Q: The target is the uncharacterized yeast protein YDL144C: MSRILVIGAGGVGVITALSLWLKKESDVSLVVRSDYDRVLKHGYTIESCDYGRLEGWRPHHIYSSVEDAASAADNQGYNYIVVTTKNIIDGPVNSRVSNIIRPVLEKNKELHGPQLTTHILLVQNGIDIEKEIWAEFPREQYRYTVLSGIQLIGSTKIGSGHISQVGQDHLSCGAFDPQDAAAIQAANDFVRMYSNEGQNFVEFDPRVRYSRWKKLLYNAAINTSTALVGLDVPRCLEFGVNKKSTEIEVFHPAMREIIAIAASEGIIIEEEFITMFTEITRKKVFKPSMCVDCEKGQLMELEVILGNPIRIAKRNGVATPTLSILYNLLVLVQAKLKERKGLLKFDEKTATLVDE

The starting binder is a nanobody, numbered sequentially rather than by an antibody scheme: QLQLVESGGGLVQAGGSLRLSCTASGSTYAMGWFRQGPGKEREFVASISYSGGSTWYADSVKGRFTISRDNAKNTLYLQMNSLKSEDTAVYYCAAPDYYEGWSFDYWGKGTRVTVSS

Predicted structure:
């Protein structure tokens, strides 16, 4: 029975843990930070379009921190670490994925040495998100694989210990390194462990880099634009000059720039996807996830969605006029959010940042 | 290139049954059936997970149609019972491009089903 640690207890993380738990093939642990005491006492209330209504639900184990999960007396090592947190690489250093998972990797190594390969599944948006893991954990010292999870799900924490899932769970899981046979096997094994026949959609992804660059057309053009202006997609499209300028002057140019950057990395994305991604939410009155995060006053995944592709473009000599404007304006929005959270301080007497 | 070939369509009287088949030229993940009636848009009928254990149906066919698959033969089936004149349509087999997410991007040419009253 695989031992799985799910890190992040938002809407995605809780449903991920539930799906694994329902299959009855995994020992499921969940890190539940601020909600820990409430969930320990009362469990979760879950209203799921896939799994129905559950009351008082808990996975096999819950912990208040990753450190507690790693140091638990009954910890026999985790086969999978499933990271469902927002990836805010410009946020506090302890929020970096490498720092979040380090206690578990060290404990697995202490318990098993080279006998346990740890499978790190990143269920997070963006590109180049795996590179931090490779840089921080040299393979001569650690035995691990890095897996990609692209999840489309409408699941939200609507209160302490209360999860509402209104969008069906769709997961694509694959290996970041397509030549890593252990990673490919682990991804296929996870697809089997996650699948709940009749209740969710889960598939193996043999081309993780392509899939992430393709999804970035939507994230880098639409998530970013809606977050900047605080509007749902239909309003963005209808409010444009002649009801056309948003798609013609913002969405489509941003998407073409992503396609050009991907091509400079050897990844060919068909231009027909520009139209497809523009249209899939044209008539759906909802706000994409980055817009929602911004409205909740939460930091955005700005660097992995815009910063990383722009840095690749600069390295490869690809022009990004549309993406660069979106990025630099959103950097200001992110700074405003950081200031509100006490992560950034502006000295109004000197008109400078304090941390110089 | 994945190819999907439907068969089993034909003329049937109301209340009758037909079984549609779709053979795929290679491995697939989830698969589905869609249909397009005269003067109507293409609409979802049913879909099935890779393992065959998860199925979804449009409300208009629940309880009458059963989707199944045989992965050893790369074949998808639709058992259609208690057929109604409203079921008259061209039925299409579809598979997702898993490089494209889960949207159904591969389509067969369709097989015609006509239900006479």

How does it sit on the target?

A: It has no reliable placement. All structures and binding effects here are computed, and experiments might show something different.

Q: Does changing the binder's serine 47 to alanine, tyrosine 50 to glycine and tryptophan 56 to tyrosine enhance affinity?

A: No, predicted affinity is comparably poor. These swaps in and around CDR2, the second binding loop, yield no dependable pose, so the start remains the parent.

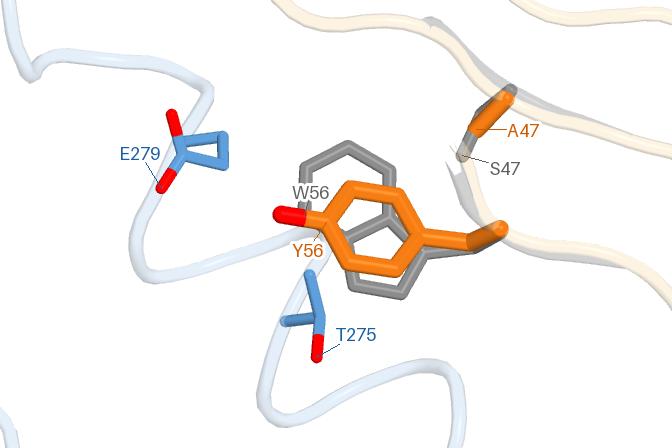
Tryptophan 56 to tyrosine and serine 47 to alanine near target Thr275 and Glu279, with old side chains gray, new ones orange and target residues blue. The close-ups each come from a single predicted structure, whose polar contacts are dashed; some don't hold up in repeat predictions, and the text doesn't count them.

Q: How would you classify serine 54 to lysine, in CDR2, with tryptophan 56 to tyrosine?

A: Neutral, by prediction. This variant also lacks a trustworthy pose, leaving no contacts to interpret.

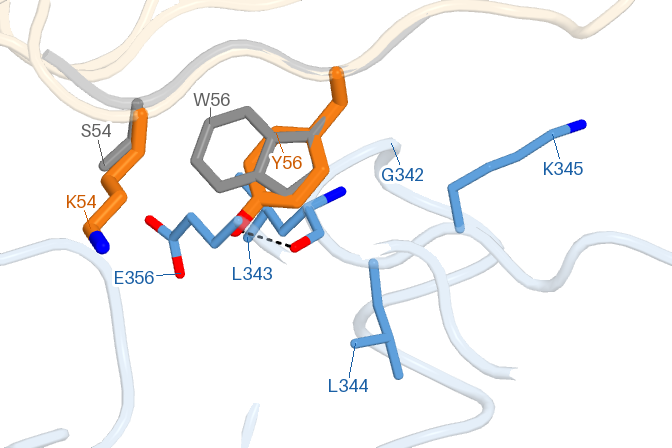
Tryptophan 56 to tyrosine and serine 54 to lysine, with target Leu343, Lys345 and Glu356.

Q: With tryptophan 56 to tyrosine and, in CDR3, tyrosine 99 to aspartate, is binding tightened or loosened?

A: Seemingly neither. Modelled binding stays just as poor and the placement uncertain.

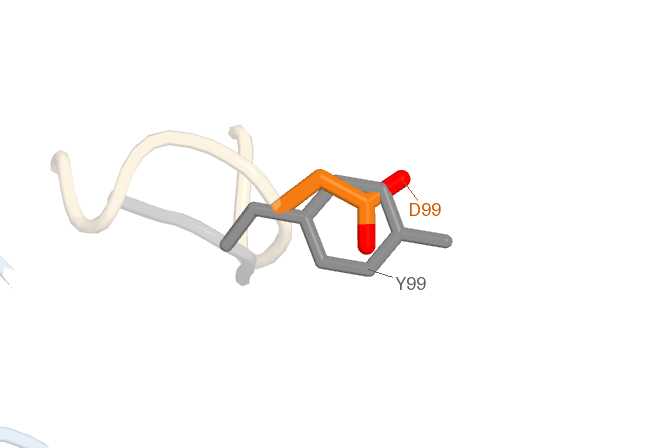
Tyrosine 99 to aspartate, with no target residue close enough to draw.

Q: If the parent acquires tryptophan 56 to tyrosine and, in CDR3, serine 103 to aspartate, where does binding move?

A: Probably nowhere. The prediction still offers no convincing pose, and the parent stays.

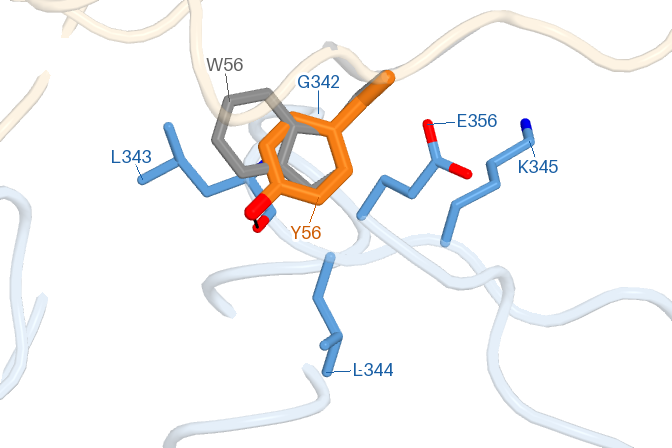
Tryptophan 56 to tyrosine, with target Leu343, Lys345 and Glu356.

Q: Do serine 47 to valine and alanine 58 to valine, flanking CDR2, plus proline 96 to arginine in CDR3 enhance affinity?

A: Yes, predicted affinity is enhanced, and this becomes the parent. A defined pose appears, with binder Val47 against target Ala263 and Ile268, a sensible nonpolar match. Binder Arg96 hydrogen-bonds to the backbone of target Gly266, though it lies near the similarly charged Arg209. Binder Val58 makes no lasting contact. No single swap can take the credit.

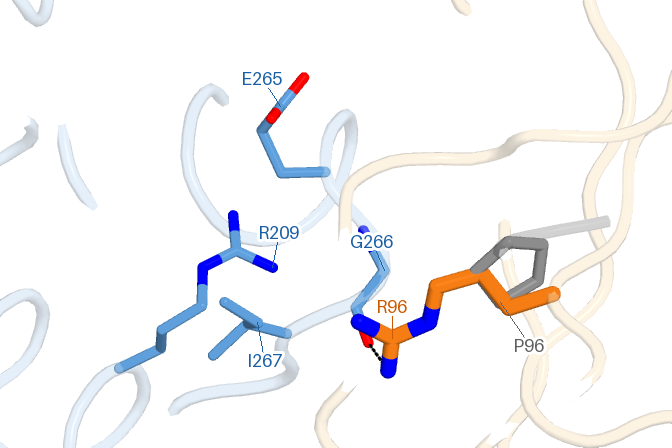
Proline 96 to arginine, with target Arg209, Glu265 and Gly266.

Q: Is tryptophan 56 to tyrosine, with valine 58 to alanine and arginine 96 to proline, enhancing, neutral or detrimental?

A: Detrimental in the prediction, so the parent stays. Its Trp56 rests on target Ile259, Ala260 and Ala263, along a helix, whereas the variant has no clear pose. Keeping binder Val47 is apparently not enough.

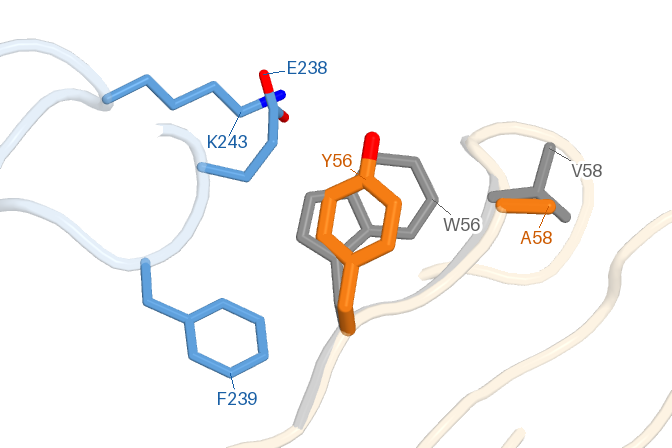
Tryptophan 56 to tyrosine and valine 58 to alanine, with target Glu238, Phe239 and Lys243.

Q: Do valine 47 to glutamate, arginine 96 to asparagine, serine 103 to asparagine and phenylalanine 104 to glutamine tighten or loosen binding?

A: They loosen it, by the look of the prediction, and are dropped. The pose becomes uncertain again. In the parent, Phe104 lies against target Ser264 and Gly266, while Ser103 grazes Arg209 and Glu265. Polar replacements for binder Val47 and Phe104 may spoil the packing, but four simultaneous swaps obscure the cause.

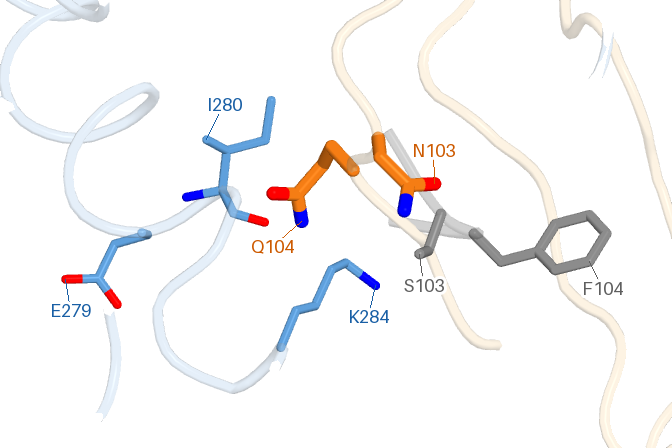
Phenylalanine 104 to glutamine and serine 103 to asparagine, with target Glu279, Ile280 and Lys284.

Q: Suppose the parent takes tyrosine 50 to glycine, serine 54 to lysine, tryptophan 56 to tyrosine and aspartate 97 to glycine. Which way does binding go?

A: Far upward, as computed, making this the parent. Binder Lys54 keeps serine's contact with target Ile268 and adds a salt bridge to Glu270. Binder Tyr56 covers the same helix patch as tryptophan, and Phe104 gains contact with target Glu265. Positions 50 and 97 make no steady contact before or after. The new charge pair is a plausible contributor, though it is not isolated, and the swaps at 54 and 56 do not rescue the starting design.

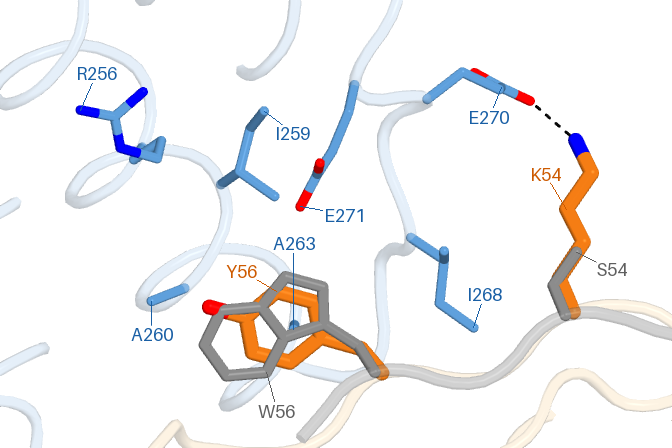
Tryptophan 56 to tyrosine and serine 54 to lysine, with target Ile259, Ala263, Ile268 and Glu270.

Q: Does tyrosine 29 to glutamate, in CDR1, with tyrosine 99 to serine enhance affinity?

A: No, predicted affinity is probably diminished, and the parent stays. Binder Tyr99 leans on target Arg207, whereas serine only brushes Gln179. Binder Tyr98 and Trp102 also lose their packing against target Gln179 and Trp134, respectively. Position 29 has no stable contact either way, so the cost may lie in CDR3.

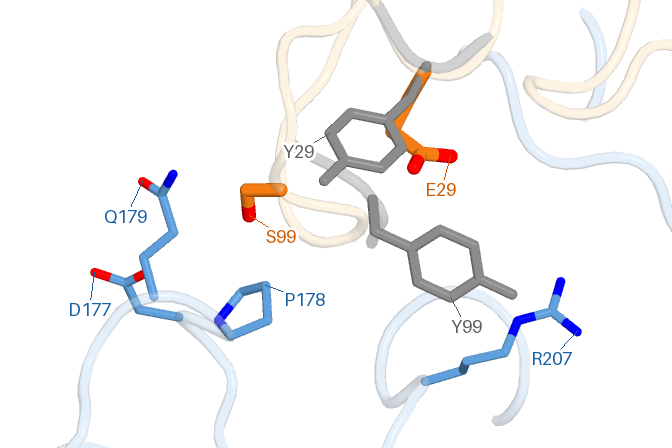
Tyrosine 99 to serine and tyrosine 29 to glutamate, with target Gln179 and Arg207.

Q: How would you classify tryptophan 102 to glutamine, in CDR3?

A: Enhancing, by prediction, and it is carried forward. Tryptophan touches target Trp134 and hydrogen-bonds through its backbone to Arg209; glutamine instead lies against Arg209. Binder Glu100 loses contact with target Arg207, and Gly101 its backbone bond to Arg209. A smaller polar side chain may suit these charged surroundings, but the contacts alone don't explain the gain.

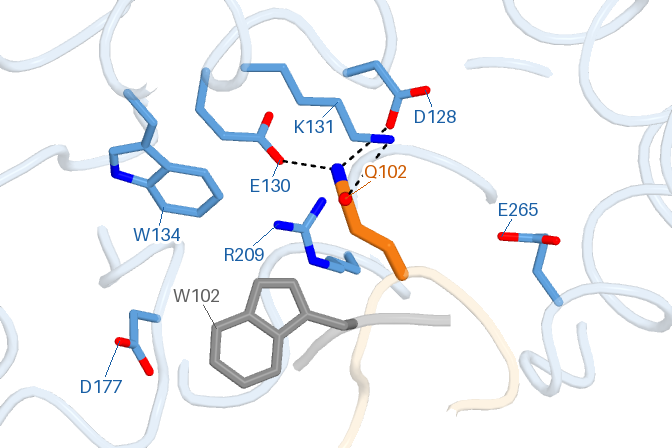
Tryptophan 102 to glutamine, with target Glu130, Lys131, Trp134 and Arg209.

Q: With tyrosine 29 to glutamate and alanine 30 to serine, is binding tighter or looser?

A: Seemingly neither, as modelled, so the parent stands. Binder Ser30 keeps alanine's contact with target Gly266 and hydrogen-bonds to its backbone. Other contacts form too, but binder Gln102 leaves target Arg209, perhaps offsetting them.

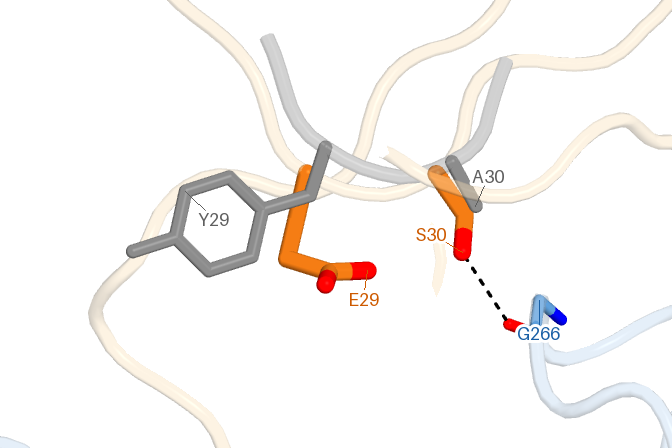
Alanine 30 to serine and tyrosine 29 to glutamate, with target Gly266.

Q: If the parent acquires alanine 30 to serine and tyrosine 99 to serine, where does binding move?

A: It is expected to stay flat, and neither swap is kept. Again the bond to target Gly266 appears while binder Gln102 loses its contact with Arg209. Neither side chain at 99 engages the target steadily.

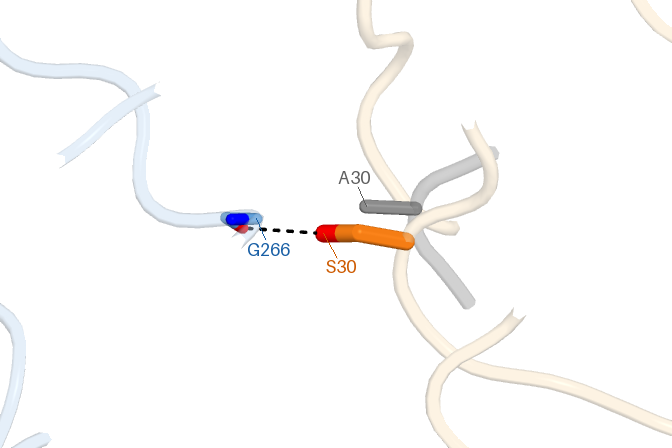
Alanine 30 to serine, with target Gly266.

Q: Does tyrosine 99 to serine alone enhance affinity?

A: Yes, slightly, in the prediction, and this becomes the parent. Binder Ser99 settles against target Pro178, where tyrosine has no steady partner. With Trp102 present, that tyrosine contacts target Arg207, so it may be more dispensable alongside Gln102.

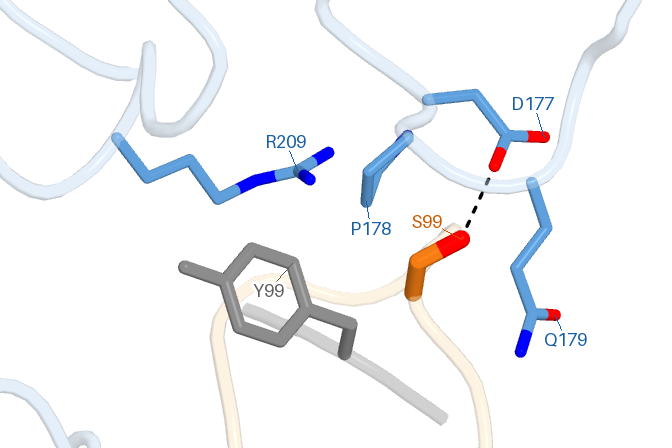
Tyrosine 99 to serine, with target Asp177, Pro178 and Gln179.

Q: Is phenylalanine 104 to serine, late in CDR3, enhancing, neutral or detrimental?

A: Detrimental to predicted binding, so it is dropped. The ring spans target Ser264, Glu265 and Gly266, where a helix ends, and serine holds none of them. The pose shifts and binder Ser99 leaves target Pro178. New hydrogen bonds from binder Phe44 and Arg96 to the target backbone apparently cannot replace the ring's broad packing.

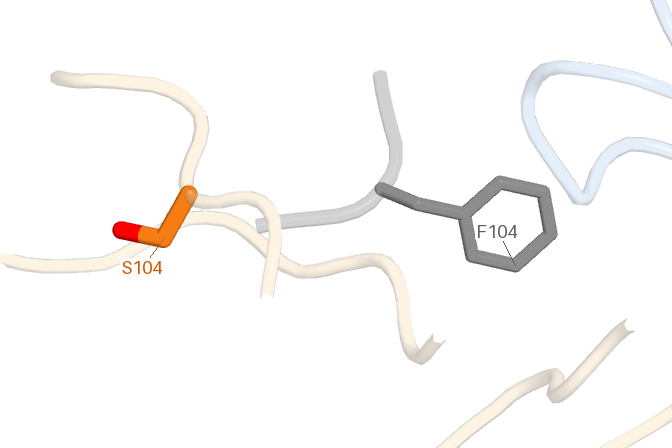
Phenylalanine 104 to serine, with no target residue close enough to draw.

Q: Do tyrosine 98 to serine, serine 99 to tyrosine and glutamine 102 to tryptophan tighten or loosen binding?

A: They loosen it, as modelled, and the parent stays. Its Gln102 hydrogen-bonds to target Glu130 and Arg209 and touches Lys131; tryptophan trades this for Trp134 contact and a backbone bond to Arg209. Binder Ser98 only skims target Gln179, where tyrosine rests fully. These losses seem to outweigh binder Tyr99's hydrogen bond to target Arg207.

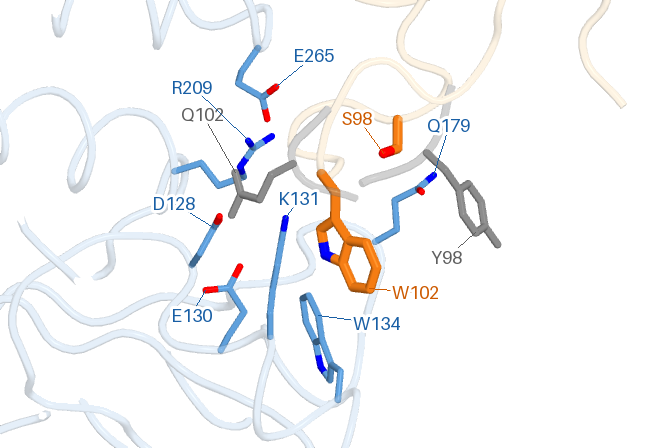
Glutamine 102 to tryptophan and tyrosine 98 to serine, with target Glu130, Trp134, Gln179 and Arg209.

Q: Which design comes out best?

A: The current parent, with a confident pose and far better predicted binding than the start: QLQLVESGGGLVQAGGSLRLSCTASGSTYAMGWFRQGPGKEREFVAVISGSGGKTYYVDSVKGRFTISRDNAKNTLYLQMNSLKSEDTAVYYCAARGYSEGQSFDYWGKGTRVTVSS

It carries Val47, Gly50, Lys54, Tyr56, Val58, Arg96, Gly97, Ser99 and Gln102.

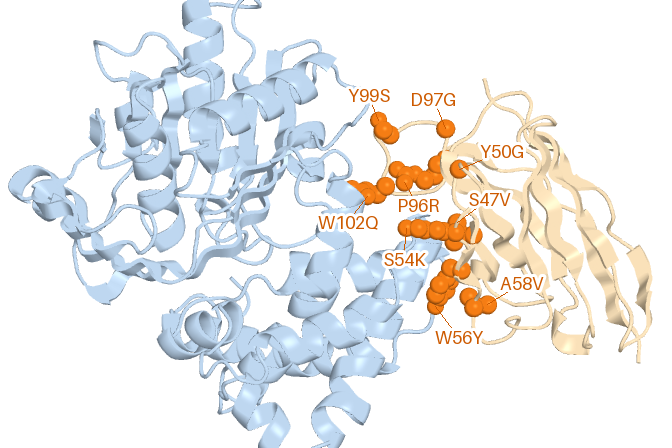
The final complex, with target pale blue, binder pale orange and side chains that differ from the start as orange spheres.

Q: What does this target want from a binder?

A: The predictions favor covering the target's helix and loop from Ile259 to Ile268 with a small nonpolar side chain at binder position 47 and aromatic rings at 44, 56 and 104. Around that patch they favor Lys54 opposite target Glu270, Tyr98 against target Gln179 and, slightly, a small Ser99 by target Pro178. At 102 they favor glutamine, whose amide can both donate and accept hydrogen bonds between target Glu130 and Arg209.

Only positions 99, 102 and 104 have support from single swaps. The predictions argue against serine at 104, tryptophan at 102 and combined polar swaps at 47 and 104, and an extra hydrogen bond, as from Ser30, need not bring any gain.